Client: The target is the polar-differentiation response regulator DivK from Paraburkholderia.

Target sequence: MCGRILLADHDDDALTCLANLLEGMGYETASTRSRDELLQAARDFQPNVVIVDHAMPGMDRHGVTAVLRARNPGHTMLLIALTGWGRSSDGDALIAAGYDVHLVKPVGVDQLRFILSMIDA

Starting minibinder: SDYRRKMSFDAEEDVFRIRSFRDGVVVAELKVRLDANGNPILVEETVFAPVDESDPFEPETFTDEDGNEVTRNLARFPAQQ

Folding the sequences together gives this model.
């Protein structure tokens, strides 16, 4: 298994679509629908990559990336934020908030393959 | 020293902005577009500070706009440890 990817989104259809796409690429996935569920699953699932819909309630609050990292010491996670807005200032703000990667919805197969190929190298 | 790769998608320009940081300061930025087949095309490079060969950067391969293979050294993602 090349990696474990944890998904967080309040939209069930978005979760199912993204999970199917990633599992088709050979990844193991787990899905969560709230900030609290995400934090618990990060501990239980120990993902290499976390993909969060930043519009999910509670994700715009300061510190979610810091909490994820602080609760999982010694375990490196790539943190990806998904947004509906793609101005360069939006990406800058998400990087400053502690995310490693910012993507704009809708996220396609080619974009995911590109990002994830850099992790697997 | 702390070396980090950060990536963001700029939807207005339709490019990934791949930035390499050294101790929190950006040293280089690549703009990369995916072609119709999903291949990464390097469309722009901006260098803000020289990168020493001894820096722990890793090579990444792209295609330039003329179709030539190019390699650039980027800071590591955290998951590459």
């Amino acid at each position: 298994m090349c990696g474990r990817i944890l998904l967080a989104d309040h939209d069930d259809d978005a979760l199912t679509c993204l999970a199917n796409l990633l599992e088709g690429m050979g990844y193991e996935t787990a899905s969560t629908r709230s900030r609290d569920e995400l934090l618990q699953a990060a501990r239980d699932f120990q993902p290499n990559v976390v993909i969060v819909d930043h519009a999910m309630p509670g994700m715009d609050r300061h510190g979610v990336t810091a909490v994820l990292r602080a609760r999982n010491p010694g375990h490196t996670m790539l943190l990806i934020a998904l947004t509906g807005w793609g101005r360069s200032s939006d990406g800058d703000a998400l990087i400053a908030a502690g995310y490693d990667v910012h993507l704009v919805k809708p996220v396609g197969v080619d974009q995911l393959r590109f990002i994830l190929s850099m992790i697997d190298a | 020293s702390d070396y980090r790769r950060k990536m963001s998608f700029d939807a207005e320009e339709d490019v990934f902005r791949i930035r390499s940081f050294r101790d929190g300061v950006v040293v280089a930025e690549l703009k990369v577009r995916l072609d119709a087949n999903g291949n990464p095309i390097l469309v722009e490079e901006t260098v803000f500070a020289p990168v020493d060969e001894s820096d722990p950067f890793e090579p990444e391969t792209f295609t330039d706009e003329d179709g030539n293979e190019v390699t650039r050294n980027l800071a590591r993602f955290p998951a590459q440890q």

Consultant: Every structure and binding outcome here is predicted, not measured.

Client: What does p.Ala11Leu/p.Glu12Arg/p.Arg17Glu do to the binder?

Consultant: The modelled interaction gets weaker, so the starting design stays. Binder Leu11 loses alanine's backbone hydrogen bond to target Gly86, and Arg12 finds no steady partner. Binder Arg17 had a salt bridge to target Asp92, which the like-charged glutamate cannot make. Either lost bond could matter.

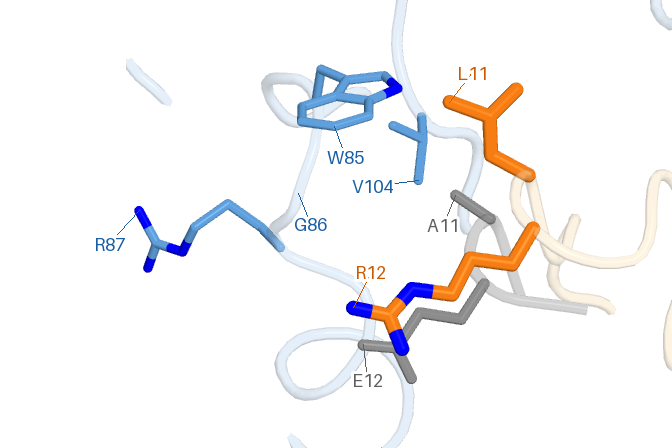
Binder p.Ala11Leu/p.Glu12Arg near target Gly86, Arg87 and Val104, with old side chains gray, new ones orange and target residues blue. Dashes in these pictures mark polar contacts in a single prediction; a bond that most other predictions lack is treated as absent in the text.

Client: And p.Met7Ile/p.Pro56Gly?

Consultant: This mutant is more likely to bind, by the model, and becomes the best design so far. In the binder's first strand, Ile7 keeps methionine's backbone bonds to target Asp100 and His102 and its contacts with Val101, Ile115 and Met118, giving up Phe114. Branched isoleucine may favor the strand shape, but the binder's Gly56, in a loop off the interface, could also contribute.

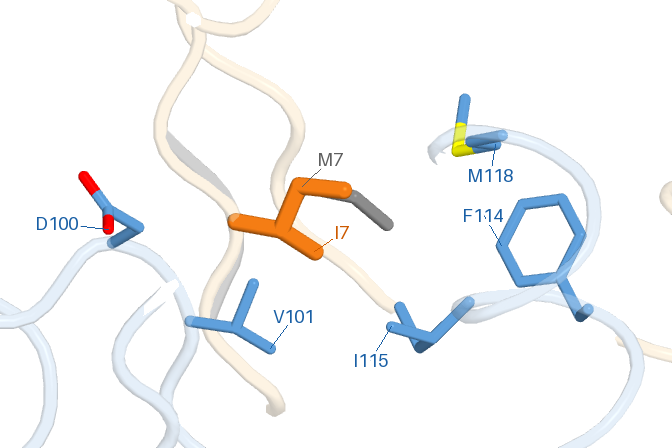
Binder p.Met7Ile with target Val101, Phe114, Ile115 and Met118.

Client: How about p.Ser20Thr/p.Phe77Met/p.Ala79Gly?

Consultant: The modelled interaction is essentially unchanged, so none is kept. Binder Met77 holds target Leu78, Met118 and Ile119 but loses Val101, while Gly79 drops the backbone bond to target Thr76. Binder position 20 stays uninvolved. New contacts from binder Phe62 and Pro78 may compensate.

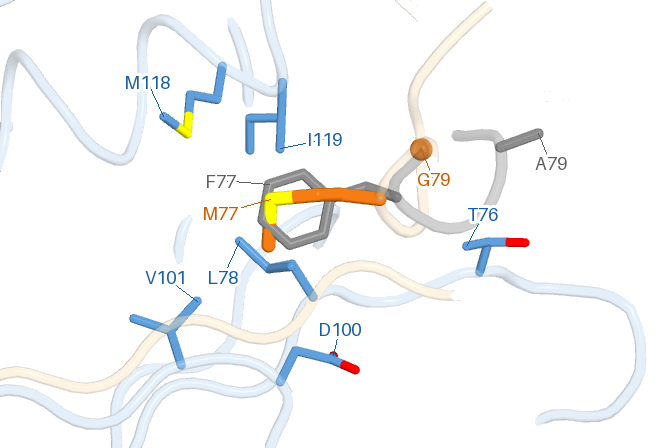
Binder p.Phe77Met/p.Ala79Gly with target Thr76, Leu78, Val101 and Met118.

Client: What about p.Leu34Ile/p.Leu74Met/p.Phe77Met?

Consultant: Binding is less likely, by the model, than for the best design so far, which stands. Binder Leu34, in the third strand, lay against the target helix at Asp110, Gln111 and Phe114; isoleucine reaches only Phe114. Binder Met77 gives up target Val101 and Ile119, and position 74 remains off the interface. Thinner packing is a plausible cause.

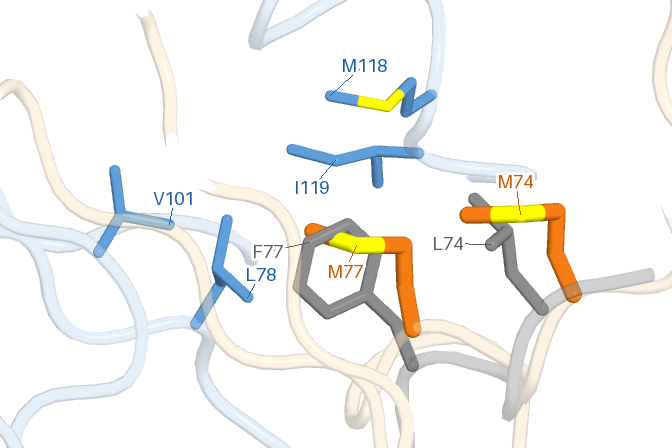
Binder p.Phe77Met/p.Leu74Met with target Leu78, Val101, Met118 and Ile119.

Client: And p.Phe9Thr/p.Leu34Phe/p.Leu74Thr?

Consultant: The modelled interaction gets much weaker, and the mutant is dropped. Binder Thr9 keeps its contacts and adds a hydrogen bond to target His102's backbone, Phe34 retains leucine's partners, and Thr74 has none. However, binder Phe16 slips off target Phe114, and Phe77 off target Leu78, suggesting a disturbed fit.

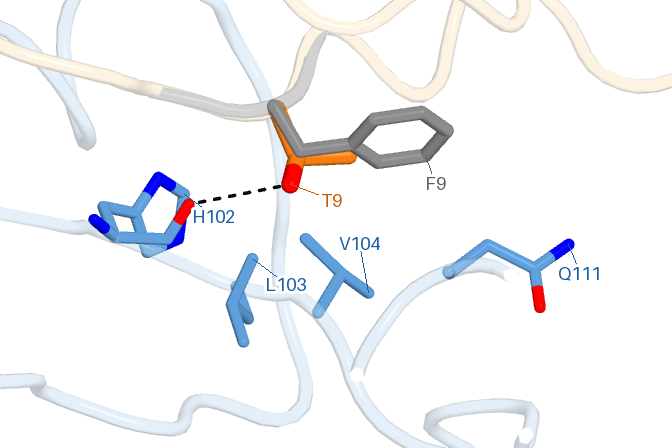
Binder p.Phe9Thr with target His102, Leu103 and Val104.

Client: What happens with p.Glu12Lys/p.Ala36Leu/p.Ala79Phe?

Consultant: The modelled interaction hardly changes, and none is adopted. These loop positions look peripheral: binder Lys12 loses a faint contact, Leu36 only grazes target Asp110, and Phe79 trades the bond to target Thr76 for glancing contacts. Binder Ala11 also releases target Gly86, so that bond seems dispensable here.

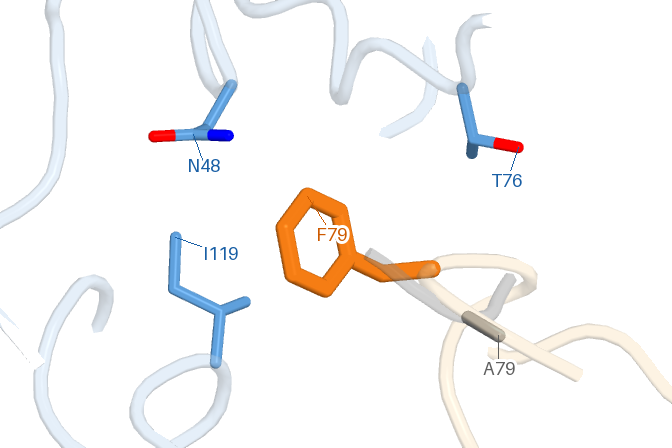
Binder p.Ala79Phe with target Asn48, Thr76 and Ile119.

Client: And p.Ile7Phe/p.Ser8Val/p.Phe16Leu?

Consultant: This one is far less likely to bind, by the model, and is discarded. Binder Phe7 keeps isoleucine's partners, but Val8 exchanges target His102 for Ile95. In the binder's second strand, Phe16 spanned target Leu103, Gln111, Phe114 and Ile115; the smaller leucine loses Leu103 and Gln111, and may underfill this patch. Binder Arg17's salt bridge goes too.

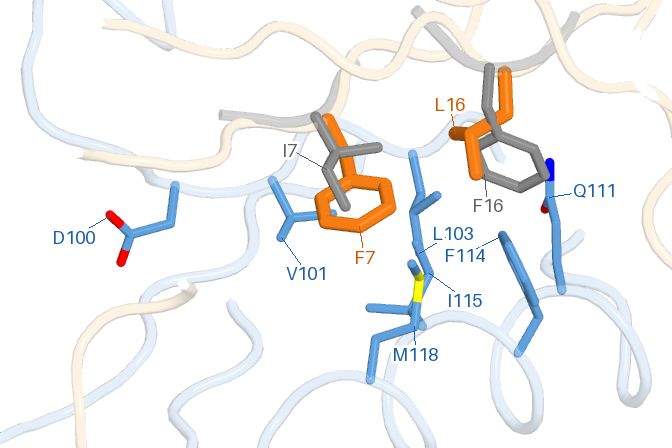
Binder p.Ile7Phe/p.Phe16Leu with target Val101, Leu103, Phe114 and Ile115.

Client: What of p.Arg17Leu/p.Ile18Val/p.Leu34Phe?

Consultant: The modelled interaction weakens sharply, so nothing carries forward. Binder Leu17 cannot make arginine's salt bridge to target Asp92 or hydrogen bond to Ser88, and Val18 no longer reaches target Phe114. Binder Phe34 keeps its partners, but Phe16 loses target Phe114 and Ile115. Both mutants with Phe34 loosen Phe16, hinting at crowding.

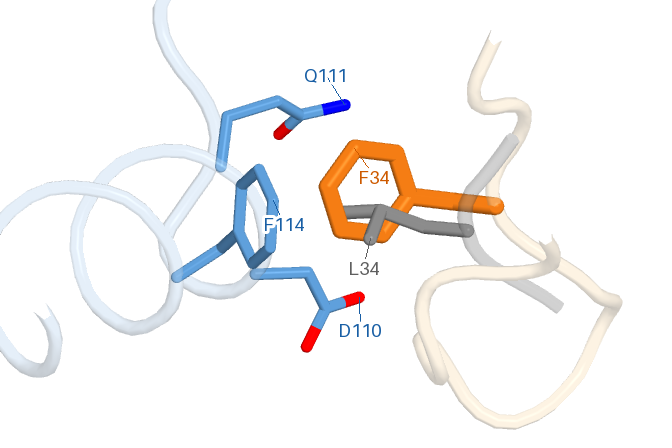
Binder p.Leu34Phe with target Asp110, Gln111 and Phe114.

Client: How does p.Arg19Gln/p.Val32Met/p.Ala79Val fare?

Consultant: It is less likely to bind, by the model, and is set aside. Neutral Gln19 in the binder's second strand only brushes target Asp92, where arginine formed a salt bridge, and Val79 loses the bond to target Thr76. Binder Met32 leans more firmly on target Phe114, but Ile18 shifts from there to target Met118. The lost charge pair may be the main cost.

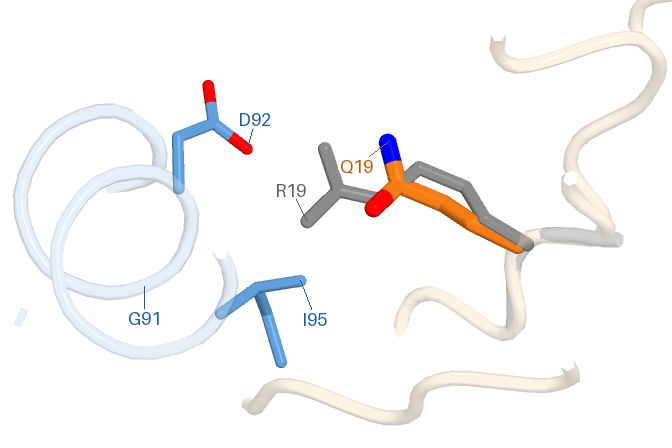
Binder p.Arg19Gln with target Gly91, Asp92 and Ile95.

Client: And p.Ser8Tyr/p.Glu12Lys/p.Phe77Tyr?

Consultant: A much weaker modelled interaction rules this mutant out. Binder Tyr8 keeps serine's partners, target Gly91 and His102, and Lys12 merely skims target Ser88. Binder Tyr77 retains target Leu78 but loses Val101, Met118 and Ile119; its hydroxyl may suit that greasy surface poorly. Bonds to target Gly86 and from binder Arg17 to target Asp92 also vanish.

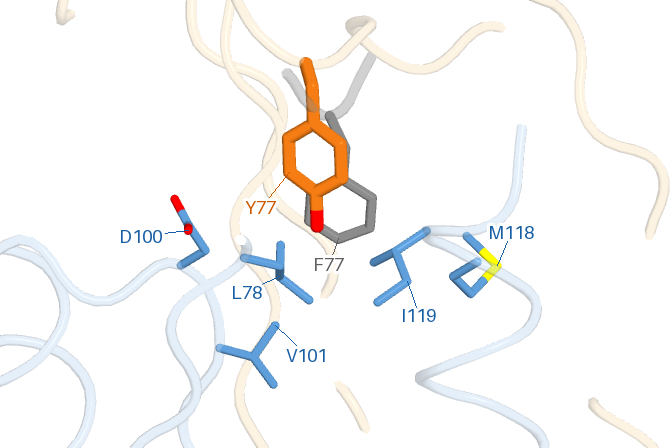
Binder p.Phe77Tyr with target Leu78, Val101, Met118 and Ile119.

Client: What about p.Arg5Val/p.Arg22Glu/p.Arg76Lys?

Consultant: The modelled interaction gets weaker, and the best design so far stands. Binder Val5 loses only a faint touch on target Met118, and binder positions 22 and 76 have no steady partners before or after. The contacts do not explain this result.

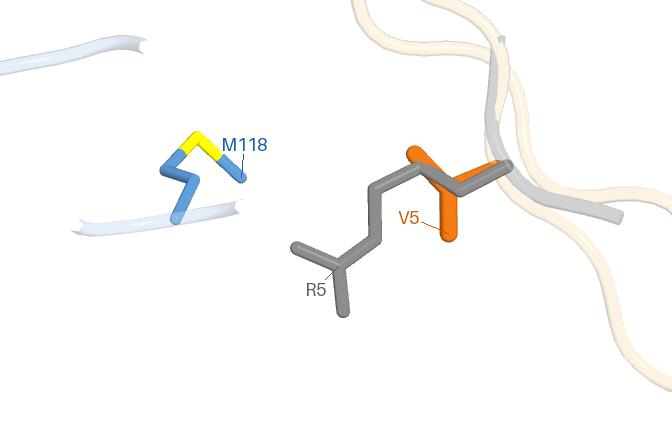
Binder p.Arg5Val beside target Met118.

Client: And p.Ile7Glu/p.Phe16Ala/p.Ala79Val?

Consultant: Binding becomes far less likely, by the model, with no reliable placement of the binder, so these are dropped. Binder Ile7 and Phe16 covered the hydrophobic patch around target Ile115, and Ala79 bonded to target Thr76. Introducing a charge at that patch while removing a ring probably ruins the fit.

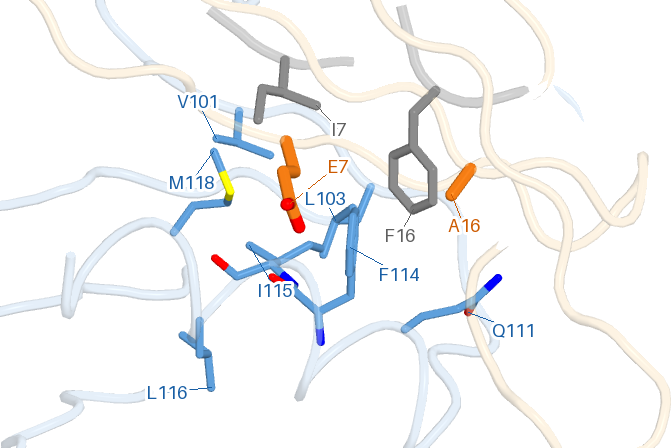
Binder p.Ile7Glu/p.Phe16Ala with target Val101, Leu103, Phe114 and Ile115.

Client: What does p.Phe48Leu/p.Ala79Gly do?

Consultant: The modelled interaction stays about level, and neither is kept. Binder loop position 48 is off the interface either way. Binder Gly79 loses the backbone bond to target Thr76, which apparently matters little here.

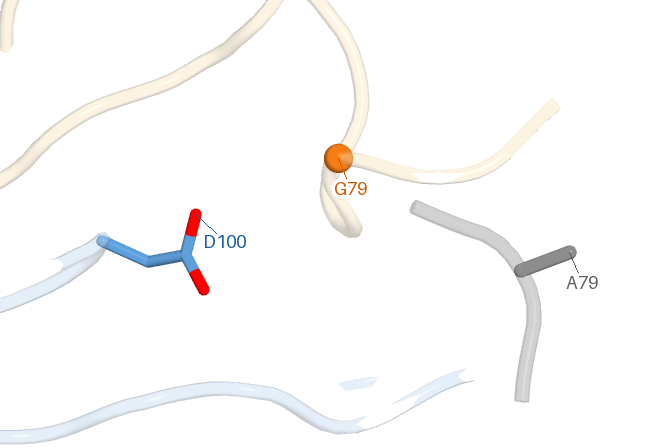
Binder p.Ala79Gly near target Asp100, with the old binder laid onto the new pose.

Client: And p.Ala11Ile/p.Leu34Trp/p.Leu74Ile?

Consultant: The mutant is much less likely to bind, by the model, and is rejected; no dependable complex emerges. Binder Ala11 sat against target Gly86, and Leu34 against the helix bearing target Phe114, while binder Leu74 had no steady partner. Extra bulk at either contact site could be responsible.

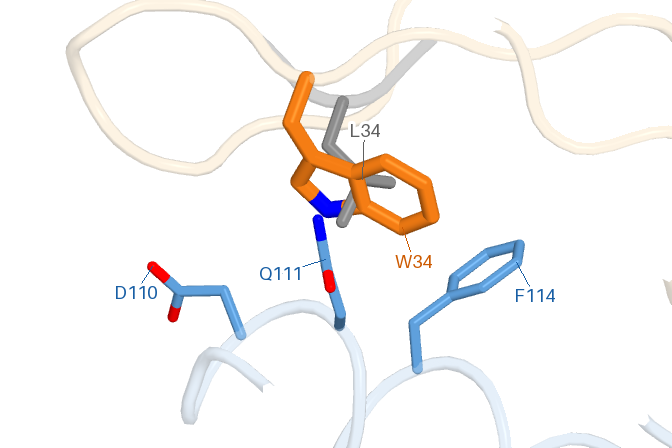
Binder p.Leu34Trp with target Asp110, Gln111 and Phe114.

Client: How about p.Thr63Leu/p.Ala75Pro/p.Phe77Met?

Consultant: The modelled interaction gets stronger, making this the best design so far. Binder Met77 keeps target Leu78 and Ile119 but loses Val101 and Met118. Binder Leu63 and Pro75 make no steady target contact, yet binder Phe62 now meets target Phe114, and Pro78 meets target Asp100. Earlier mutants with Met77 brought no predicted gain, so its companions may help, perhaps with proline stiffening the approach to the tail.

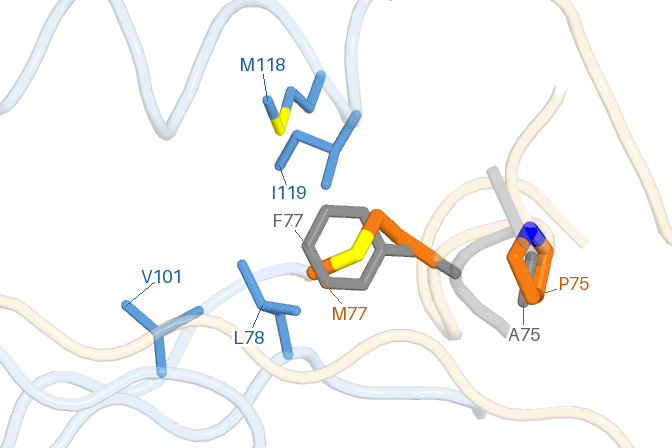
Binder p.Phe77Met/p.Ala75Pro with target Leu78, Val101, Met118 and Ile119.

Client: And p.Ile18Thr/p.Ser54Gly/p.Ala79Gly?

Consultant: Binding is more likely, by the model, and all three join the best design so far. Binder Thr18 gives up target Phe114, as does Phe62, and position 54 stays off the interface. Where binder Ala79 rested on target Leu78, glycine makes backbone bonds to target Asn48 and Thr76, and binder Pro78 gains target Met77. Glycine's flexibility may help the tail settle, but only in this setting, since earlier mutants with it showed no predicted gain.

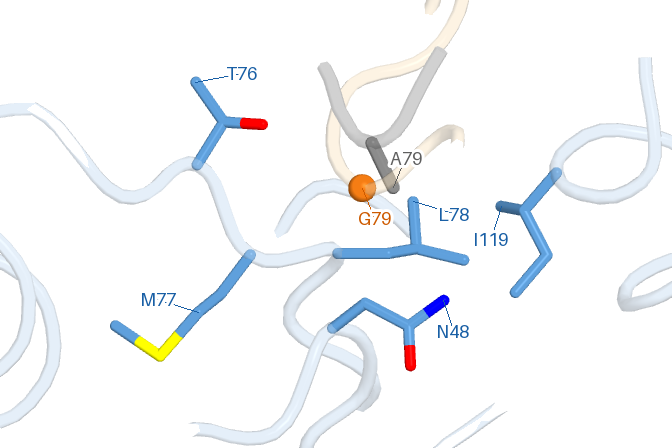
Binder p.Ala79Gly with target Asn48, Thr76, Met77 and Leu78.

Client: What about p.Pro78Leu/p.Gln80Val?

Consultant: The modelled interaction gets weaker, so neither is kept. Binder Leu78 trades proline's contacts with target Met77 and Asp100 for Thr76 and Ile119. Binder Val80 loses glutamine's hydrogen bond to target Met118's backbone and its contact with Ile119. Binder Gly79's bonds also disappear, suggesting the tail shifts as a unit.

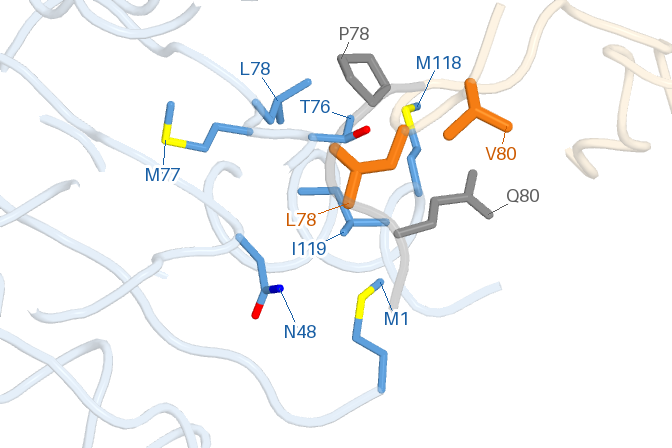
Binder p.Pro78Leu/p.Gln80Val with target Thr76, Leu78, Met118 and Ile119.

Client: Which design is best overall?

Consultant: The one carrying p.Met7Ile/p.Ile18Thr/p.Ser54Gly/p.Pro56Gly/p.Thr63Leu/p.Ala75Pro/p.Phe77Met/p.Ala79Gly. Its modelled interaction is far stronger than the starting design's, and its interface is confidently predicted.

Final sequence: SDYRRKISFDAEEDVFRTRSFRDGVVVAELKVRLDANGNPILVEETVFAPVDEGDGFEPETFLDEDGNEVTRNLPRMPGQQ

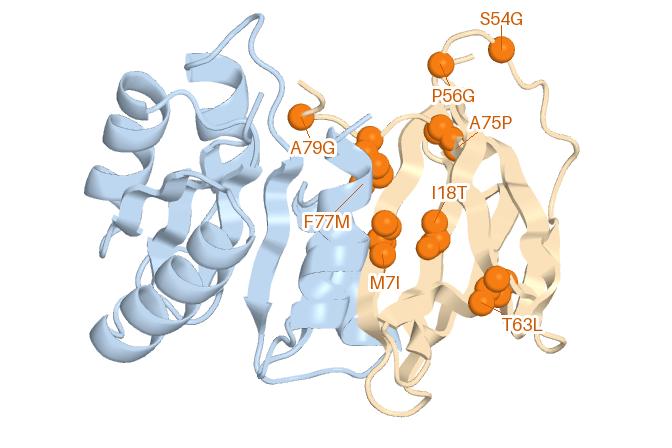
The whole final complex, with the target pale blue, the binder pale orange and side chains that differ from the start as orange spheres.

Client: What does this target want from a binder?

Consultant: The predictions favor a strand that pairs with the target's backbone at Asp100 and His102, through binder Ile7 and Phe9, with a small Ser8 between them and Ala11 beside target Gly86. They favor well-fitted hydrophobic side chains against the helix bearing target Phe114, Ile115 and Met118: binder Ile7, Phe16, Val32, Leu34 and Pro40. Positive charges suit the acidic sites, with binder Lys6 at target Asp100, and Arg17 and Arg19 at target Asp92. In the binder's tail, they favor nonpolar Met77 and Pro78 against target Leu78, flexible Gly79 for backbone bonds, and Gln80 as a hydrogen bond donor.

Because substitutions came in groups, the cautions are inferences. The predictions argue against a charge at binder position 7, shrinking Phe16, enlarging Ser8, Ala11 or Leu34, tyrosine at 77, and replacing the arginines that face target Asp92.